# Design review: a minibinder against a bacterial DUF6036 domain-containing protein

The binder covered a surface of the target, a bacterial DUF6036 domain-containing protein, made up of an acidic, proline-containing loop, the helices on either side of it, and a helix end from much later in the chain. Nothing was tested at the bench: all structures and effects on binding were computed.

Target sequence: MNRKDLEHIIRAAGEIAGVQKVIILGSQAILAQFPHLSEPFPEIDNSEISLMIQHRETLIRSVEADLMIPDSADKTEMVEGAIGELSSFHDTFGYYAQGVDLTTSRLPEGWENRLVEICNENTNGISGLCLEIHDLIISKLYAGRKKDIDFFKAALDIGLLSRETLAERLSKTSMTDKYRDMIKDYINKGFAQ

Starting binder, 63 residues: MSLLARLMWRLYEETADMSAEEAIKRAREYLEEHIDEFETEEEKKEFASVVDQFIKWLEKKSQ

The predicted pose of the binder on its target:
Amino acid sequence: MNRKDLEHIIRAAGEIAGVQKVIILGSQAILAQFPHLSEPFPEIDNSEISLMIQHRETLIRSVEADLMIPDSADKTEMVEGAIGELSSFHDTFGYYAQGVDLTTSRLPEGWENRLVEICNENTNGISGLCLEIHDLIISKLYAGRKKDIDFFKAALDIGLLSRETLAERLSKTSMTDKYRDMIKDYINKGFAQ
Amino acid sequence: MSLLARLMWRLYEETADMSAEEAIKRAREYLEEHIDEFETEEEKKEFASVVDQFIKWLEKKSQ
């Protein structure tokens, strides 16, 4: 999805739920820090630029915005019911919200204080609070699905990530030491290449 | 990702909200500022070629 699509979801979710803040989790949270990822890139005849464009497409491919209304599972469910998958909103616009909660997510300690705000005229003053890129990447590496690994590689390859920051966030994420060491090795191999 | 791709992504982001004329001027400056970060003449020629294509894209966009 593009940045304006995410802004539209934030506005709709806030208006439906009667709230001023929506938390954005999942891949499209990236559009807060990097709004231009979704804009047309120049057509340049070069193999390294073509590879960068493919990685960009991987980062913005999803039409699903994973969201949560702070402290209200009921309001989160209300939003998903109105603008979720297969809603008339989805049929009309081609993108949708999915209600999520924190029971299945692993986020680095302090993630709430690092949220990146989207709040403008297009959101009608409603705040979309989006995961910071390193917290987002740690959550994806923890999940470890092929699509999550592809997302990590794409963000790494276009230079959005700091090795030192990922290591710090990994150390502050609850998991077994064995699993942490495995993820640590994967991060280190990614940056060495 | 190559140094080339990182530099071009930065240039694109930096110039996204500029007029085409301003972006073209910035792209020429950017080439001079960063050309010496490449080790070989082949890499420098590749960078110059990519920046030239970016400028040509901006010229078309302004018309």

The binder's first helix ran from target Ile158, past Ile49 and Met52, toward His36. Its third helix lay along the target loop from Pro42 to Asn46. Each candidate was made by substitution in the best binder so far, called the template.

## The target's acidic loop

The first candidate combined p.Tyr12Leu and p.Gln53His. Binder Tyr12 had hydrogen-bonded to the backbone of target Glu39 and Pro40 and rested against Phe41 and Pro42. Binder Gln53 had touched target Ile44 and Asp45, bonding to the latter's backbone. The predicted outcome was a loss of affinity. Leucine touched target Glu39 and Phe41, and histidine touched Ile44, but the backbone bonds were gone. That probably mattered, though neither substitution could be blamed alone.

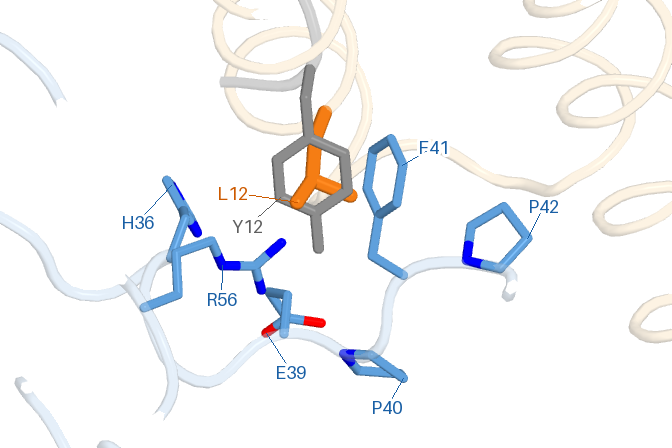
The p.Tyr12Leu site, with the old side chain gray, the new one orange, and target residues including Glu39, Pro40 and Phe41 blue. The close-ups each come from a single predicted structure, whose polar contacts are dashed; the text counts only contacts that most of the models share.

Next, p.Gln53Trp alone replaced the glutamine beside target Ile44 and Asp45. This form was predicted to grip the target far less tightly. No reliable bound arrangement emerged, so the cause was uncertain; a bulky indole may have been unable to reproduce the amide's backbone bond.

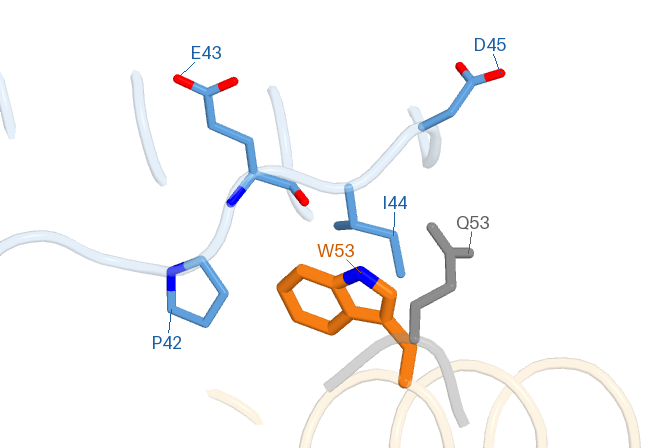
The p.Gln53Trp substitution beside target Pro42, Glu43, Ile44 and Asp45.

With p.Gln53Ile, the same glutamine gave way to a branched hydrocarbon. For this variant, computed affinity declined sharply. The binder again could not be placed with confidence. Isoleucine's side chain cannot hydrogen-bond, which suggested that hydrophobicity near target Ile44 was no replacement for the bond to Asp45.

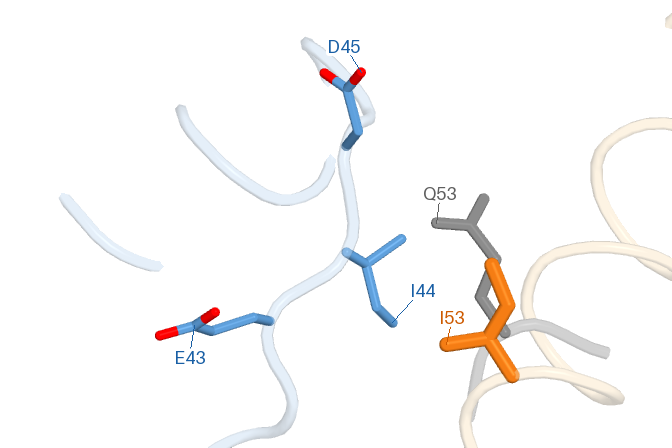
The p.Gln53Ile substitution with target Glu43, Ile44 and Asp45.

## Target Glu48 and the start of the loop

The p.Ser2Asn substitution replaced a serine hydrogen-bonded to target Glu48. The prediction was essentially no change in affinity, and the template stayed. Asparagine touched Glu48 without the bond, and binder Met1 lost contact with target Met52 and Ile158, so these terminal interactions appeared to count for little.

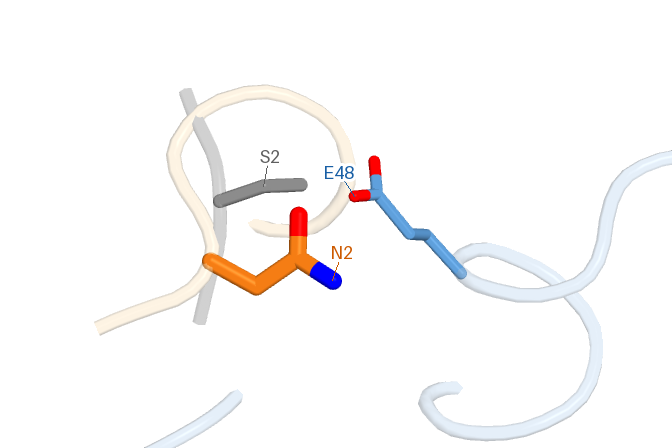
The p.Ser2Asn substitution next to target Glu48.

In p.Tyr12His, another ring replaced the tyrosine that bonded to the backbone of target Glu39 and Pro40. This form was predicted to hold the target more tightly and became the template. Histidine kept the Pro40 bond and lay against target Glu39 and Phe41, while binder Trp9 exchanged target Phe41 for Ile158. A compact ring that still donated a hydrogen bond may have fitted the loop more comfortably.

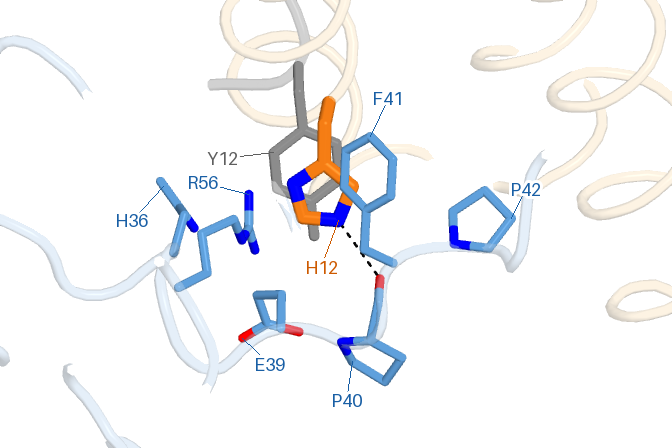
The p.Tyr12His substitution among target Glu39, Pro40, Phe41 and Pro42.

## The periphery and the patch around target Met52

The p.Glu42Lys substitution reversed the charge of a third-helix residue with no lasting target contact. Modelled affinity held steady, and the change was not kept. Lysine found no partner either, so it probably sat too far away to benefit from the target's acidic groups.

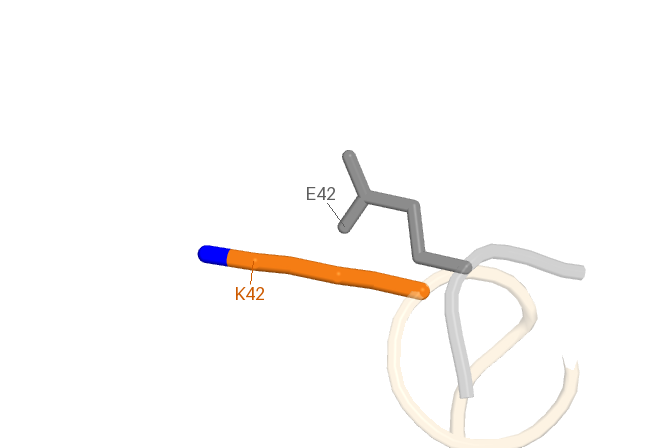
The p.Glu42Lys substitution, with no target residue near enough to be drawn.

Another candidate paired p.Met1Ile with p.Ala5Lys. Binder Met1 had touched target Met52 and Ile158, and binder Ala5 had touched Met52. The computed result was about the same affinity, leaving the template unchanged. Isoleucine met target Asp157, Ile158 and Gly159, while lysine lay along Glu48 and Met52 and formed a salt bridge with Asp157. The cost of stripping water from the charges may have offset their attraction.

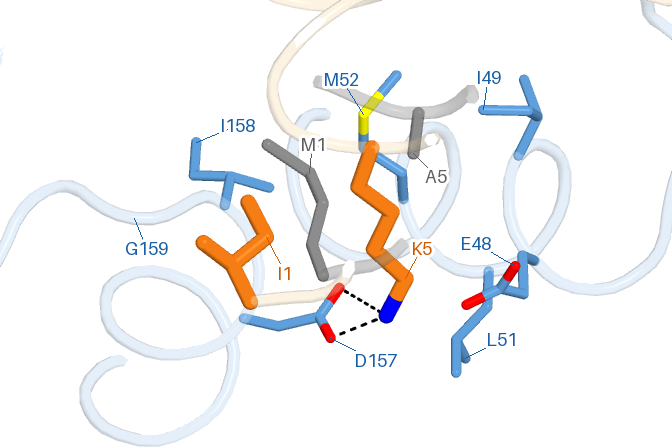
The p.Met1Ile and p.Ala5Lys substitutions near target Glu48, Met52, Asp157 and Ile158.

The p.Glu13Asp substitution shortened a side chain that leaned on target His36. This form was expected to bind about as tightly and was not adopted. Aspartate only grazed His36, suggesting that the contact contributed little.

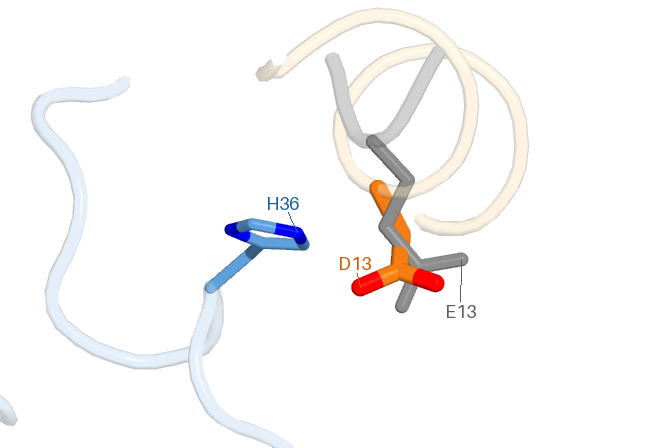
The p.Glu13Asp substitution beside target His36.

The p.Trp9Leu substitution replaced a ring in contact with target Leu37, Met52, Arg56, Ile158 and Leu160. Predicted affinity improved, and Leu9 joined His12 in the template. Leucine merely brushed target Met52, Arg56 and Ile158, so the contacts did not explain the gain. Relief of crowding was one possibility.

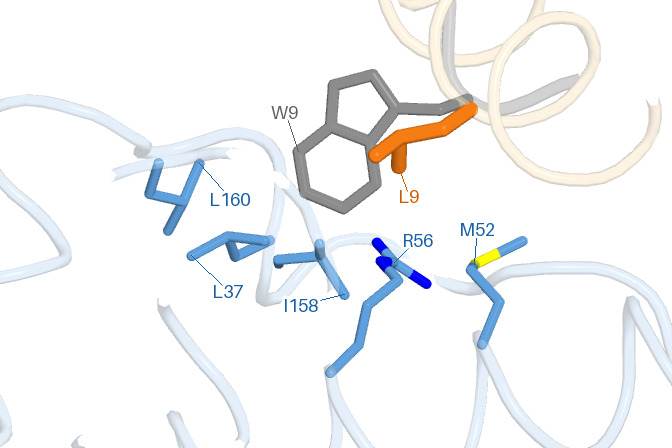
The p.Trp9Leu substitution amid target Leu37, Met52, Arg56, Ile158 and Leu160.

## Target Pro42 and its neighbours

With p.Phe54Glu, a carboxylate replaced the binder ring resting on target Pro42. The predicted outcome was a large loss of affinity. The modelled complex was too uncertain to show contacts. Aromatic faces pack well against proline, and trading one for a negative charge beside an acidic loop was probably costly.

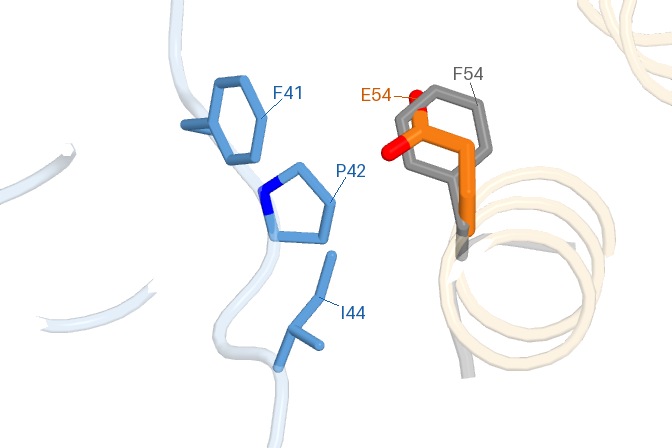
The p.Phe54Glu substitution with target Phe41, Pro42 and Ile44.

The p.Phe54Tyr substitution added a hydroxyl to that same ring on target Pro42. This form was predicted to grip about as tightly, and phenylalanine stayed. Tyrosine kept the Pro42 contact and also reached target Ile44, consistent with the ring itself being what mattered.

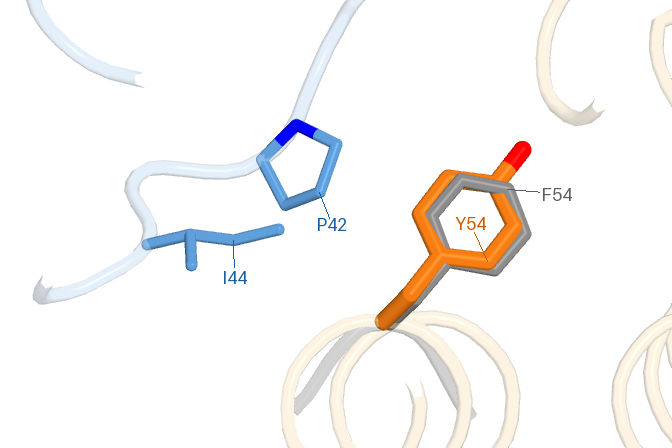
The p.Phe54Tyr substitution against target Pro42 and Ile44.

The next candidate carried p.His12Trp and p.Phe54Ile. Binder His12 had touched target Glu39 and Phe41 and bonded to Pro40, while binder Phe54 had covered target Pro42. Computed affinity fell steeply. Tryptophan lay against target His36, Leu37, Phe41 and Arg56 without the backbone bond, and isoleucine scarcely reached Phe41, Pro42 and Ile44. Loosening the hold on the loop from both helices was a likely cause.

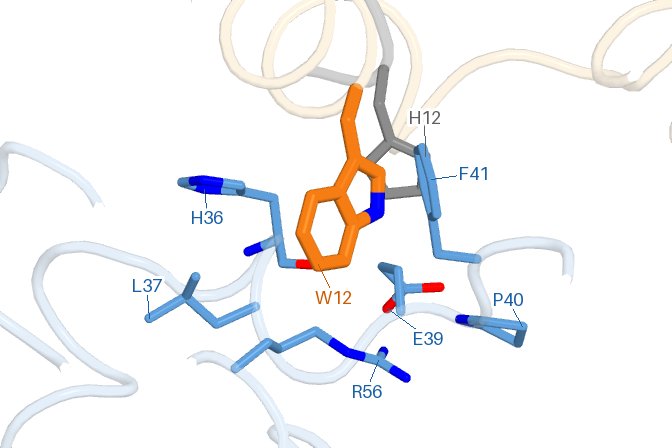
The p.His12Trp substitution of this pair, with target His36, Leu37, Phe41 and Arg56.

Then p.Glu46Ile was combined with p.Trp57Arg. Binder Glu46 had hydrogen-bonded to target Asn46, close to the like charge of target Glu48, and binder Trp57 had lain on target Pro40 and Pro42. A loss of affinity was predicted. Isoleucine hardly met Asn46, while arginine kept Pro42 and made a salt bridge and a backbone hydrogen bond with target Glu43. These apparently did not repay the loss of the aromatic face, the Asn46 bond, or both.

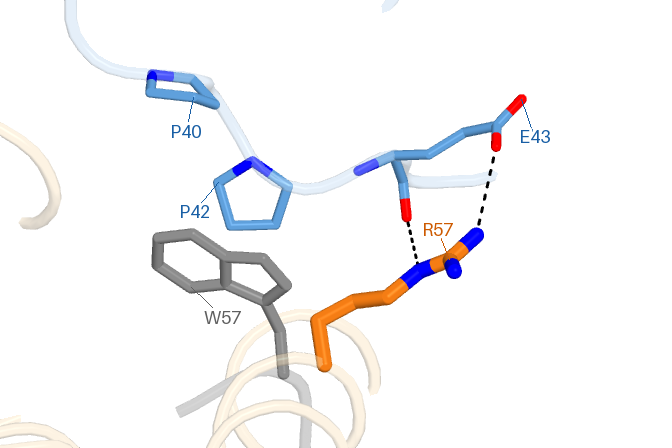
The p.Trp57Arg substitution beside target Pro40, Pro42 and Glu43.

## The edge at target His36 and Glu39

The p.Asp17Glu substitution lengthened a binder loop residue near the similarly charged target Glu39. This form was modelled as binding about as tightly and was not retained. Glutamate made no stable contact, and binder Ala16 parted from target His36. Any repulsion here was probably minor.

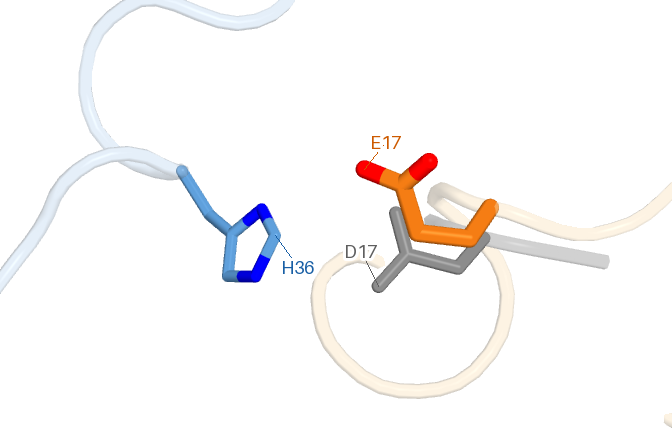
The p.Asp17Glu substitution near target His36.

On its own, p.His12Trp replaced the histidine bonded to the backbone of target Pro40. Predicted affinity declined. Tryptophan touched target Glu39, Phe41 and Pro42 but, like leucine earlier, lacked the bond, again pointing to its value. The decline was smaller than with p.Phe54Ile alongside, implying that isoleucine had added a penalty of its own.

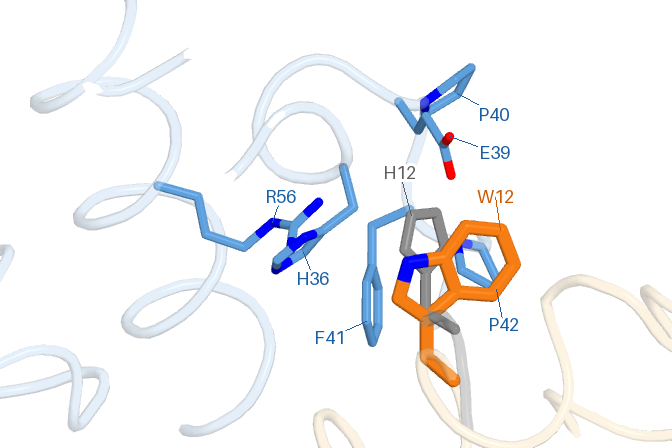
The single p.His12Trp substitution among target Glu39, Pro40, Phe41 and Pro42.

A further candidate joined p.Ala16Pro to p.Gln53Arg. The alanine had touched target His36, and the glutamine had touched target Ile44 and bonded to the Asp45 backbone. The computed outcome was lower affinity. Proline met target His36 and Glu39, while arginine kept only Ile44. The missing bond fitted the other results at binder position 53, although proline could also have disturbed the first helix.

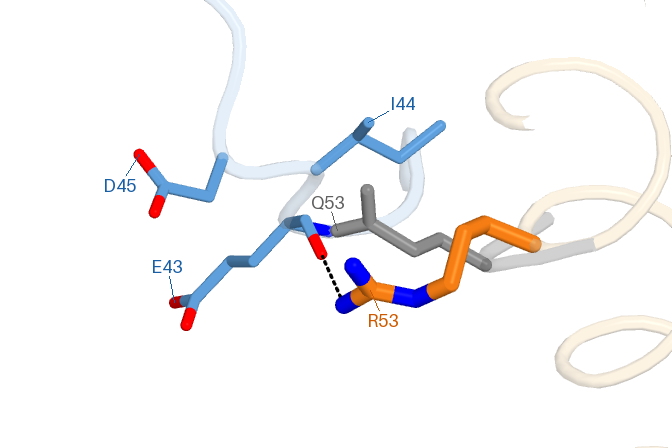
The p.Gln53Arg substitution with target Glu43, Ile44 and Asp45.

## The binder's amino terminus

The substitutions p.Met1Val and p.Ala5Val came together. The methionine had touched target Met52, Asp157 and Ile158, and the alanine only Met52. This form was predicted to grip more tightly and became the template. Binder Val1 sat against target Ile158 and Gly159, and binder Val5 against target Glu48 and Met52. Binder Leu9 now settled onto target Met52 and Ile158. Compact hydrophobic groups may have fitted this patch more closely, but neither valine was tested alone.

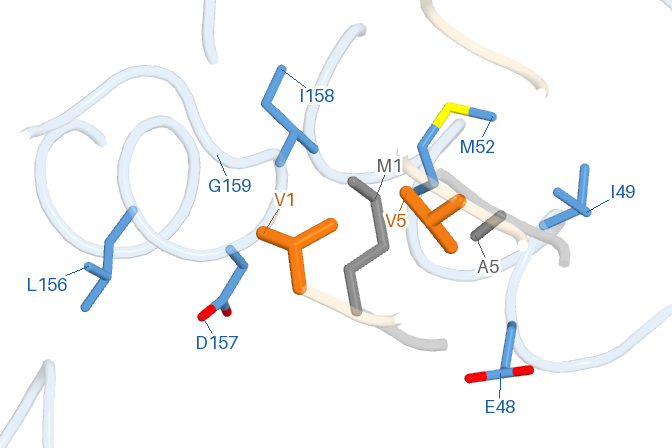
The p.Met1Val and p.Ala5Val substitutions near target Glu48, Met52, Ile158 and Gly159.

## The whole interface

The best design carried p.Met1Val, p.Ala5Val, p.Trp9Leu and p.Tyr12His. Its predicted binding was far better than that of the starting binder, and its interface was modelled with confidence.

Final sequence: VSLLVRLMLRLHEETADMSAEEAIKRAREYLEEHIDEFETEEEKKEFASVVDQFIKWLEKKSQ

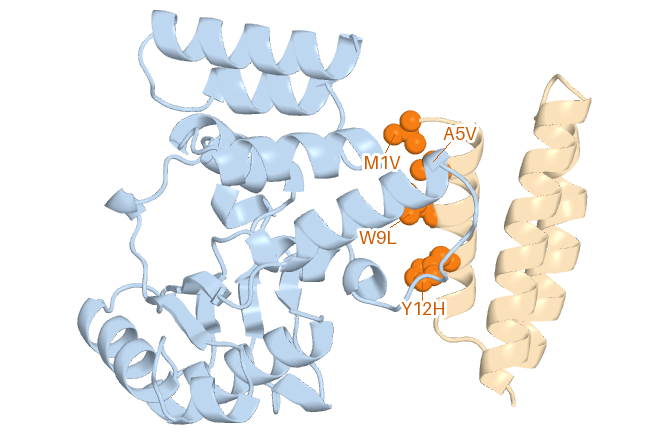
The final complex, with the target pale blue, the binder pale orange, and side chains that differ from the start as orange spheres.

Along the target loop, the predictions favored hydrogen bonds to the backbone: histidine at binder position 12 for target Pro40, and glutamine at 53 for target Asp45. They also favored aromatic rings over target Pro42, with phenylalanine or tyrosine at binder position 54 and, less certainly, tryptophan at 57. Around target Met52 and Ile158, they preferred modest aliphatic side chains: leucine at binder position 9 and the valine pair at 1 and 5. Binder Leu4, Met8 and Val50 covered target Ile49 but were never varied.

The predictions argued against tryptophan at binder position 9 or 12, glutamate or isoleucine at 54, and replacing Gln53. Although the target surface was acidic, no candidate that added positive charge improved predicted affinity, even where a salt bridge formed.